# Mutating an antibody Fv against a bacteriophage protein

The target is a bacteriophage protein from Pseudomonadota, possibly a single domain of it: MANRLYPKYKEALLGAGVNLATGTIKAQLVDTDAYTYADADQFLSAIPAGARIGAAVTLANKTVAGGTFDADDIAFTSVPAGSGSASAAEAIVIYRDTGTPGTSELIAIIDTATGLPITPNGGNVSVTWAAGGIFSL

The starting Fv, with each chain numbered sequentially, is: VH: EVQLVQSGAEVKKPGESLKISCKGSGYTFTDFYIGWVRQMPGKGLEWMGIIFPADSHVRYSPSFQGQVTISADKSITTAYLQWSSLKASDTAMYYCARHLGRDVTAFGYWGQGTLVTVSS VL: DIVMTQTPLSSPVTLGQPASISCRSSQSLNRLKGQERLSWLQQRPGQPPRLLIYKVSNRASGVPDRFSGSGAGTDFTLKISRVEAEDVGVYYCMQTTMHPYTFGGGTKVEIK

Co-folded model of the target and the binder:
């Protein structure tokens, strides 16, 4: 159960300004030694490129039911061994992708998924979400 | 062998600009965050902000956002702290510090400090 | 911002006796798994800070084993098992779990 919504995203939800069912939602492996969480973080650009490990993965078969957001389990393929400041993936950040980090809204940071933490080595990383979903309101 | 060597003491008047430096050596400069810490005379330590030199990603303490500029020149392995208009309240010791390791965010390496005195 | 509160403000200690310094955070530092990034710094008179302890309980290289750190959540402690003359100075806790990084107010250790 990884229910760590970004406060700026909660503000957007309470203002009725966002829709999880539409748009592209992605998961990104993050090294939290290189990225220090802040309550004020709003956009993907708050996470330095060196803290983002490998390519982001688009969530499939998203559902919103009973206040819970869920999706299919994911696999990150061919995740490169650590580079720059990134050496291990300790969390997954969920965000709405606009194609530009400065406008891509952060949604959640997750560290309880099965398969975390890992030290990437060029192979694949499989991540299983909690049985109760990715996050709940 | 990791060393952070700061520029020398400064005596300035209010309204003047200032840029102080922190030169890193003995490590790959672009791999580690450098932070700046203020210590006002007789007071404790205050974190001002931090920079990742590889991409110049900077994060400021809310207390210092808009008050100073943190930058780095990776070609000469040097981080900077800069004021556009000094105030008497900027009189303090300023330290640069580096994270202990790529996976350890504690400040393990410290510069010797730069004393900045701002008085009319 | 996470406020770090240290007690006592001053700790006069007899040489060879123990000292204990408390640091309390306004929020749990265990907000994400493996994120208790609580460190202790020593600042001797006229010197820059020096790292003693990181990640709650790990001694930095070259730090004597009379220094130890412990704690979890919101409550952390630095202990000096037998204070020596060279231990005089101000001790700070610092958290780097959340932005912005914050220091405690400091504890002055002095010989009485």
């Amino acid at each position: 159960m990884a229910n760590r919504l970004y406060p700026k995203y909660k503000e957007a939800l309470l203002g009725a300004g966002v829709n999880l069912a539409t748009g592209t939602i992605k998961a990104q492996l993050v090294d939290t030694d290189a990225y220090t969480y802040a309550d004020a973080d709003q956009f993907l650009s708050a996470i330095p490129a060196g803290a983002r490990i490998g390519a982001a993965v688009t969530l499939a078969n998203k559902t919103v039911a009973g206040g819970t957001f869920d999706a299919d389990d994911i696999a990150f393929t061919s995740v490169p061994a650590g580079s720059g400041s990134a050496s291990a993936a300790e969390a997954i950040v969920i965000y709405r992708d606009t194609g530009t980090p400065g406008t891509s809204e952060l949604i959640a940071i997750i560290d309880t998924a099965t398969g975390l933490p890992i030290t990437p080595n060029g192979g694949n990383v499989s991540v299983t979400w909690a049985a109760g979903g990715i996050f709940s309101l | 062998e990791v060393q952070l060597v700061q520029s020398g003491a400064e005596v300035k008047k209010p309204g003047e600009s200032l840029k102080i430096s922190c030169k890193g050596s003995g490590y790959t400069f672009t791999d580690f965050y450098i932070g700046w810490v203020r210590q006002m005379p007789g007071k404790g330590l205050e974190w001002m902000g931090i920079i990742f030199p590889a991409d110049s990603h900077v994060r400021y303490s809310p207390s210092f956002q808009g008050q100073v500029t943190i930058s780095a020149d990776k070609s000469i392995t040097t981080a900077y702290l800069q004021w556009s208009s000094l105030k008497a309240s900027d009189t303090a010791m300023y330290y640069c510090a580096r994270h202990l390791g790529r996976d350890v965010t504690a400040f393990g390496y410290w510069g010797q400090g730069t004393l900045v005195t701002v008085s009319s | 911002d996470i406020v770090m509160t240290q007690t006592p403000l001053s700790s006069p200690v007899t040489l060879g006796q123990p000292a204990s310094i408390s640091c309390r955070s306004s929020q749990s530092l265990n907000r994400l798994k493996g994120q208790e990034r609580l460190s202790w710094l020593q600042q001797r008179p006229g010197q820059p800070p020096r790292l003693l302890i990181y990640k709650v309980s790990n001694r930095a290289s070259g730090v004597p084993d009379r220094f130890s750190g412990s704690g979890a959540g919101t409550d952390f402690t630095l202990k000096i098992s037998r204070v020596e003359a060279e231990d005089v100075g101000v001790y700070y806790c610092m958290q780097t779990t959340m932005h912005p990084y914050t220091f405690g107010g400091g504890t002055k250790v002095e010989i009485k």

All structures and binding effects described here are predicted by a model, and none is an experimental finding.

## Step 1: light H99L

Light H99L, in CDR-L3, is predicted to strengthen binding and is carried forward. The histidine makes a backbone-to-backbone hydrogen bond with target Y37 and rests against target A38. Leucine keeps both contacts and also reaches target T36, while heavy R59 gains a hydrogen bond to the backbone of target A46. Threonine and alanine each offer a methyl group, so a branched aliphatic side chain probably covers this patch better than a polar ring does.

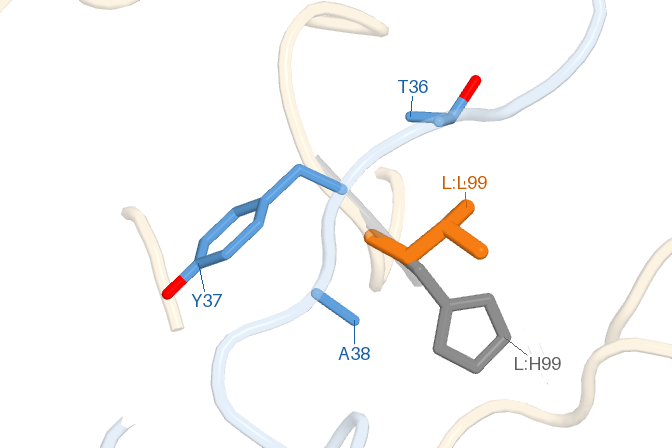
Light H99L is shown with the old side chain in gray, the new one in orange, and target T36, Y37 and A38 in blue. Each close-up shows one of several predicted models, with close polar atoms joined by dashes; some don't hold up in repeat predictions, and the text doesn't count them.

## Step 2: light R37I

With light R37I, in CDR-L1, the Fv underperforms the best design so far in silico, so arginine stays. It forms a salt bridge with target D33 and a hydrogen bond to the backbone of target T32, whereas isoleucine makes no lasting contact with the target. A short hydrocarbon has neither the charge nor the hydrogen-bond donors for these partners, which likely accounts for the loss.

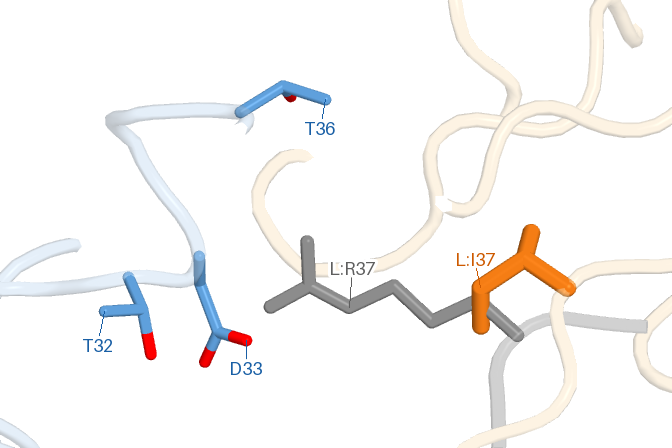
Light R37I is shown beside target T32, D33 and T36.

## Step 3: heavy D103Y/light L99A

The pair heavy D103Y/light L99A brings a large predicted loss, and neither mutation is kept. Beforehand, heavy D103 in CDR-H3 lies against target D33, and light L99 covers target T36 and A38 while pairing with the backbone of target Y37. The double mutant cannot be placed reliably on the target, so its contacts are unknown. Tyrosine may crowd the interface and alanine may leave a gap, but this step cannot separate the two effects.

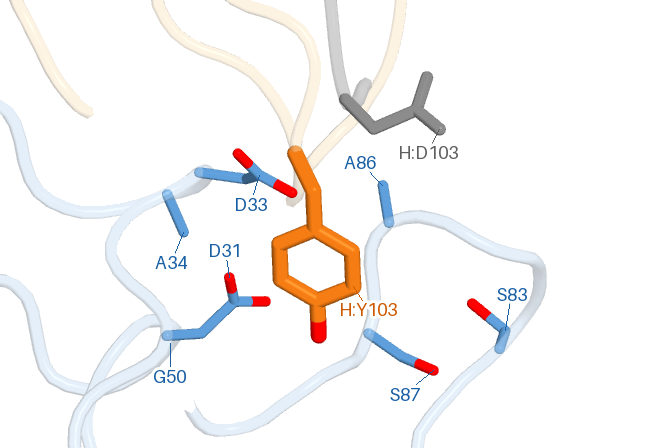
Heavy D103Y is drawn among target residues including D31, D33, A34 and S83.

## Step 4: heavy D55N

Heavy D55N, in CDR-H2, is predicted to be strongly deleterious and is dropped. The aspartate only grazes target P48, yet with asparagine the model no longer settles on a convincing complex. So faint a contact does not explain so large an effect. The two side chains are nearly the same size, which suggests that the negative charge matters, although no salt bridge to the target is seen here.

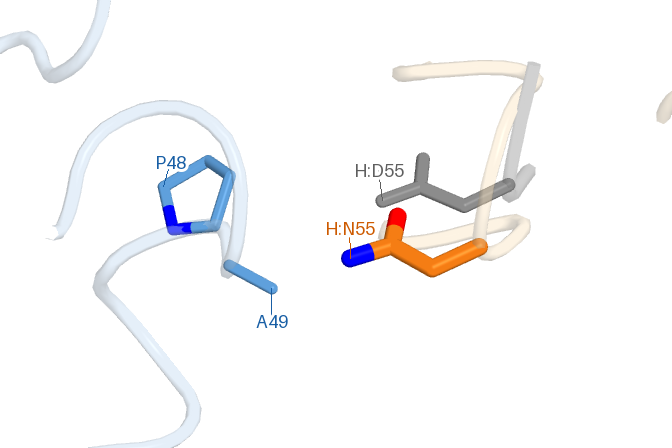
Heavy D55N appears next to target P48 and A49.

## Step 5: heavy H57D

A large predicted loss follows from heavy H57D, also in CDR-H2, and the histidine is retained. It hydrogen-bonds to the backbone of target A46 and sits against target A46 and P48. The aspartate variant has no dependable binding geometry to inspect. Aspartate lacks a ring to lay against proline, cannot normally donate a side-chain hydrogen bond, and brings negative charge to an already acidic site. Any of these could contribute.

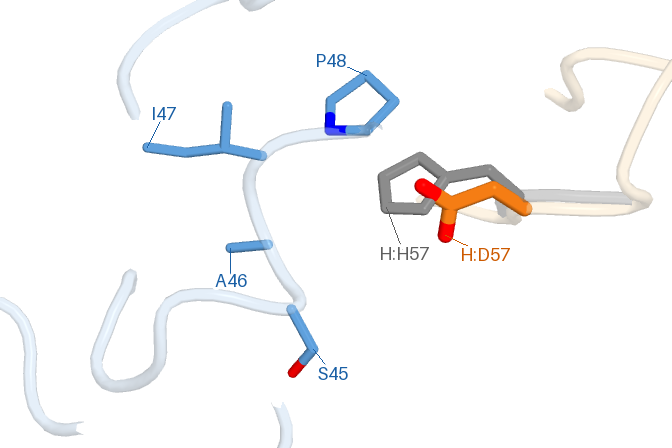
Heavy H57D, laid onto the earlier design's pose, is shown with target S45, A46, I47 and P48.

## Step 6: light R37H

Light R37H is predicted to weaken binding, leaving the best design so far unchanged. The salt bridge to target D33 and the hydrogen bond to the backbone of target T32 both disappear, and histidine finds no stable contact in their place. It is shorter than arginine and mostly uncharged at neutral pH. Taken with the isoleucine result, this suggests that the position needs reach and positive charge, and that polarity alone is not enough.

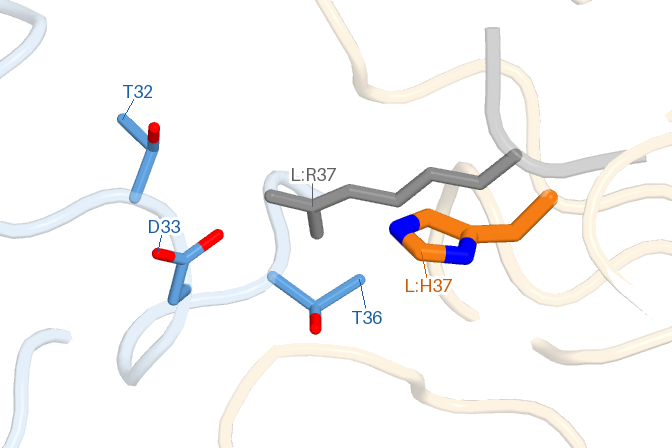
This view of light R37H includes target T32, D33 and T36.

## Step 7: light L99A

On its own, light L99A underperforms in silico, so leucine remains. Alanine preserves the backbone hydrogen bond with target Y37 but gives up the packing against target T36 and A38. Elsewhere, heavy R59 loses its bond to the backbone of target A46, and light R31 no longer rests on target Y37.

Histidine, leucine and alanine all make the same backbone bond, so the predicted advantage of leucine plausibly comes from its nonpolar bulk. The loss is also smaller than in step 3, implying that heavy D103Y adds to the damage there, at least alongside this alanine.

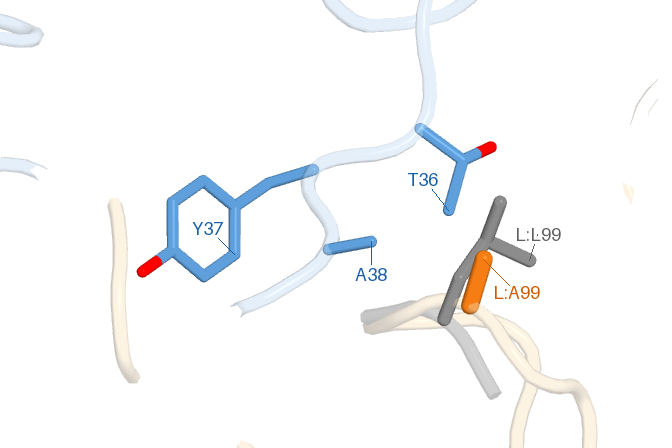
Light L99A is shown with target T36, Y37 and A38.

## Step 8: heavy R102Y

Heavy R102Y, in CDR-H3, is predicted to weaken binding greatly and is discarded. In the best design so far, the arginine merely brushes target D33, S83, G84 and S85. With tyrosine, the position of the Fv on the target becomes uncertain. Those light contacts do not account for the size of the loss, though a flexible cation may suit the neighborhood of target D33 better than a rigid, neutral ring.

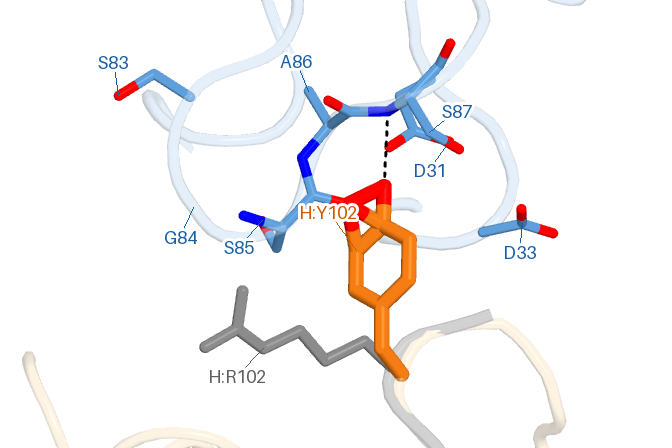
Heavy R102Y is drawn with target D31, D33 and the stretch from S83 to S87.

## Step 9: light R31F

Light R31F, in CDR-L1, yields a predicted gain and becomes part of the best design so far. Going into this step, the arginine hydrogen-bonds to target Y37 and leans against it. Phenylalanine gives up the hydrogen bond but packs against both target Y37 and R4.

An aromatic ring is a reasonable partner for a tyrosine and for the long side chain of an arginine. The mutation may also relieve repulsion: in the starting model, light R31 has a salt bridge to target D39 but also lies close to the like charge of target R4.

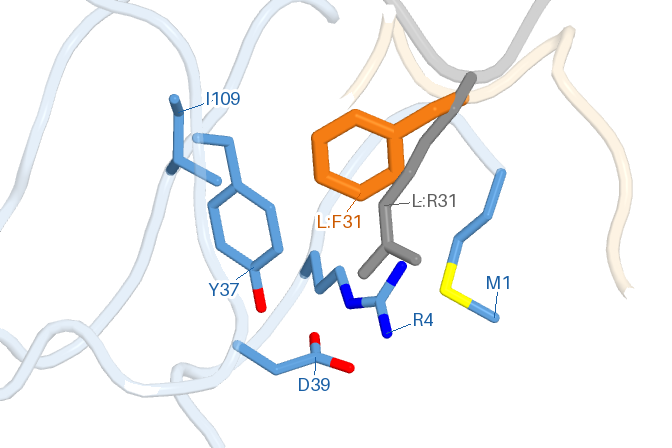
Light R31F is shown amid target M1, R4, Y37, D39 and I109.

## Step 10: light R37L

The light R37L variant underperforms by a wide margin in silico and is set aside. Arginine still links the backbone of target T32 to the carboxylate of target D33, while the leucine variant gives no trustworthy model of the complex. Isoleucine, histidine and leucine all fall short, consistent with a need for these polar contacts. The contacts do not tell us why this loss is larger, and the background now differs by light R31F.

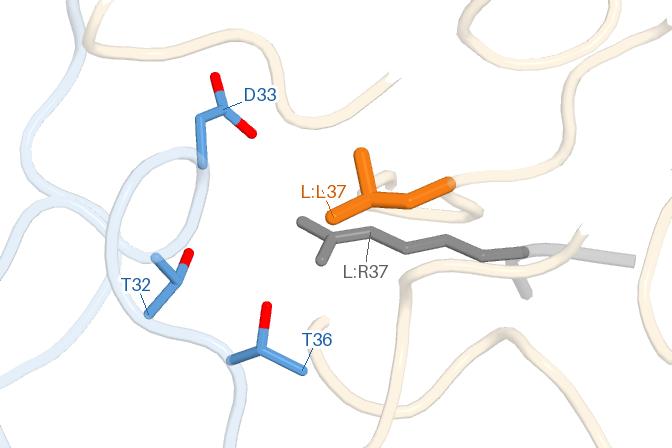
Light R37L appears alongside target T32, D33 and T36.

## Step 11: light K33Y

Light K33Y, in CDR-L1, is predicted to be deleterious, and lysine is kept. The lysine residue uses its own backbone to hydrogen-bond to target D111. Tyrosine loses that bond, instead touching target T32 and bonding to the backbone of target Y37, while light L32 picks up a contact with target Y37.

These changes suggest that the loop sits differently, and that its new contacts do not make up for the link to target D111. Removing a positive charge near that aspartate may also cost something.

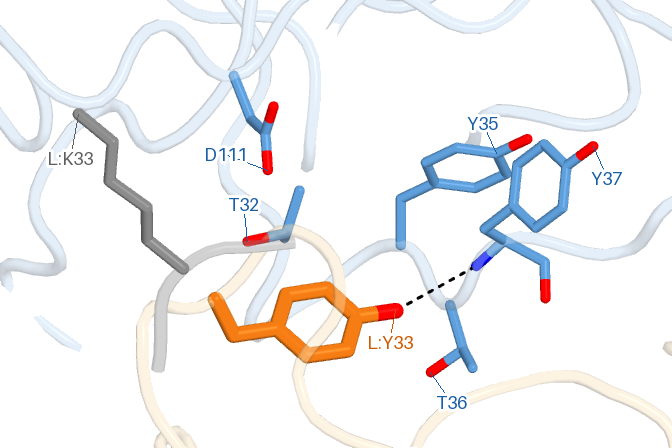
Light K33Y is drawn with target T32, Y35, T36, Y37 and D111.

## Step 12: heavy R59Y

For heavy R59Y, in CDR-H2, the predicted loss is large, and the mutation goes no further. The arginine forms a salt bridge with target D41 and hydrogen bonds to the backbones of target T36 and A46, tying a loop to a helix. No reliable arrangement emerges for the variant. Tyrosine's lone hydroxyl probably cannot stand in for a charged guanidinium group that donates bonds in several directions.

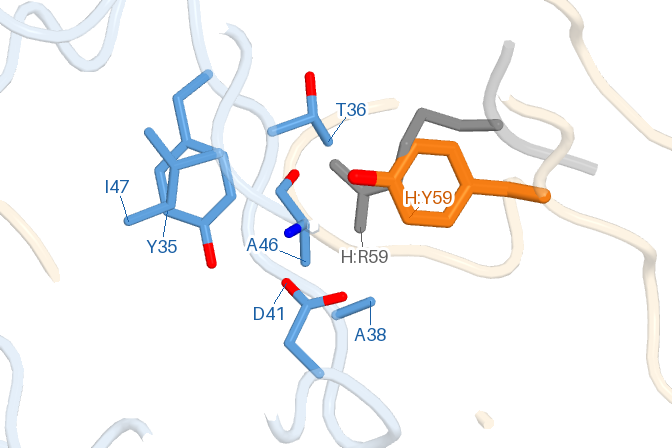
Heavy R59Y is shown among target residues including T36, D41 and A46.

## Step 13: light F31L

Light F31L is predicted to weaken binding, so phenylalanine stays. Leucine still contacts target R4 and Y37 and adds target M1, while light M98 gains a contact with target D39. The contacts alone therefore do not explain the result. A flat aromatic face may fit against arginine and tyrosine better than a branched side chain does, even if the latter touches more neighbors.

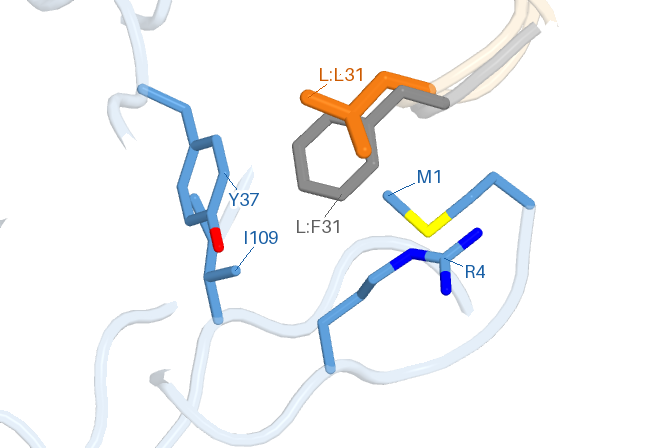
Light F31L is seen with target M1, R4, Y37 and I109.

## Step 14: heavy D55E/light T96S

With heavy D55E/light T96S, the Fv outperforms the best design so far in silico, and both mutations are kept. Heavy D55 only skims target P48 and A49, whereas glutamate settles against both and hydrogen-bonds to the backbones of target A49 and G50. In CDR-L3, light residue 96 has only a glancing contact with target T36, whether as threonine or serine.

Glutamate retains the charge removed in step 4, and its extra methylene appears to bring the carboxylate within reach of the target backbone. That is a plausible source of the predicted gain, but neither mutation is tested alone, so the credit belongs to the pair.

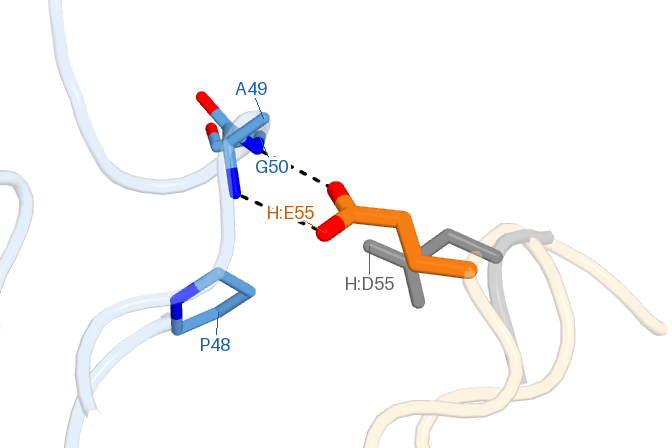
Heavy D55E is shown beside target P48, A49 and G50.

## The resulting design and what the predictions favor

The best design overall carries heavy D55E and light R31F/T96S/H99L, far outperforms the start in silico, and has a confidently modelled interface.

Its sequence is: VH: EVQLVQSGAEVKKPGESLKISCKGSGYTFTDFYIGWVRQMPGKGLEWMGIIFPAESHVRYSPSFQGQVTISADKSITTAYLQWSSLKASDTAMYYCARHLGRDVTAFGYWGQGTLVTVSS VL: DIVMTQTPLSSPVTLGQPASISCRSSQSLNFLKGQERLSWLQQRPGQPPRLLIYKVSNRASGVPDRFSGSGAGTDFTLKISRVEAEDVGVYYCMQSTMLPYTFGGGTKVEIK

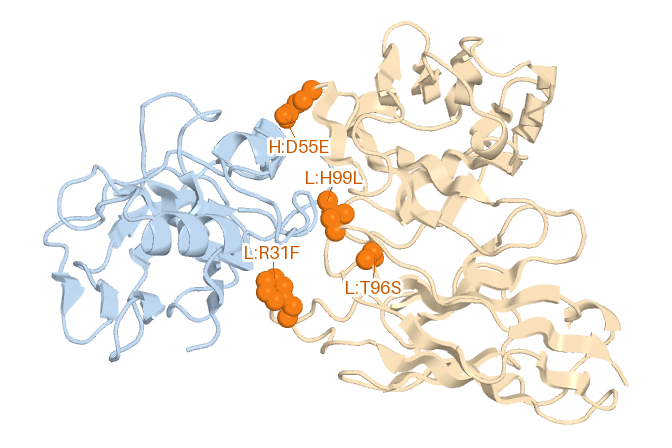
The whole final complex is shown with the target in pale blue, the Fv in pale orange and the side chains that differ from the start as orange spheres.

The predictions favor long, positively charged side chains facing the target's acidic loop: light R37 for target D33 and heavy R59 for target D41, each also bonding to the target backbone. Around target Y37 they favor nonpolar packing, with an aromatic ring at light 31 against target R4 and Y37, and leucine at light 99 over target T36 and A38. Along target A46 to G50, they favor histidine at heavy 57 and an acidic residue at heavy 55, with glutamate doing best when paired with light S96.

They also favor keeping light K33, whose backbone bonds to target D111, as well as heavy R102 and, on less direct evidence, heavy D103. The changes to avoid are replacing light R37, light K33, heavy R59 or heavy R102 with uncharged side chains, neutralizing heavy 55, making heavy 57 acidic, and shrinking light 99 to alanine. Light 31 is the one tested position where trading a positive charge for an aromatic ring is predicted to strengthen binding.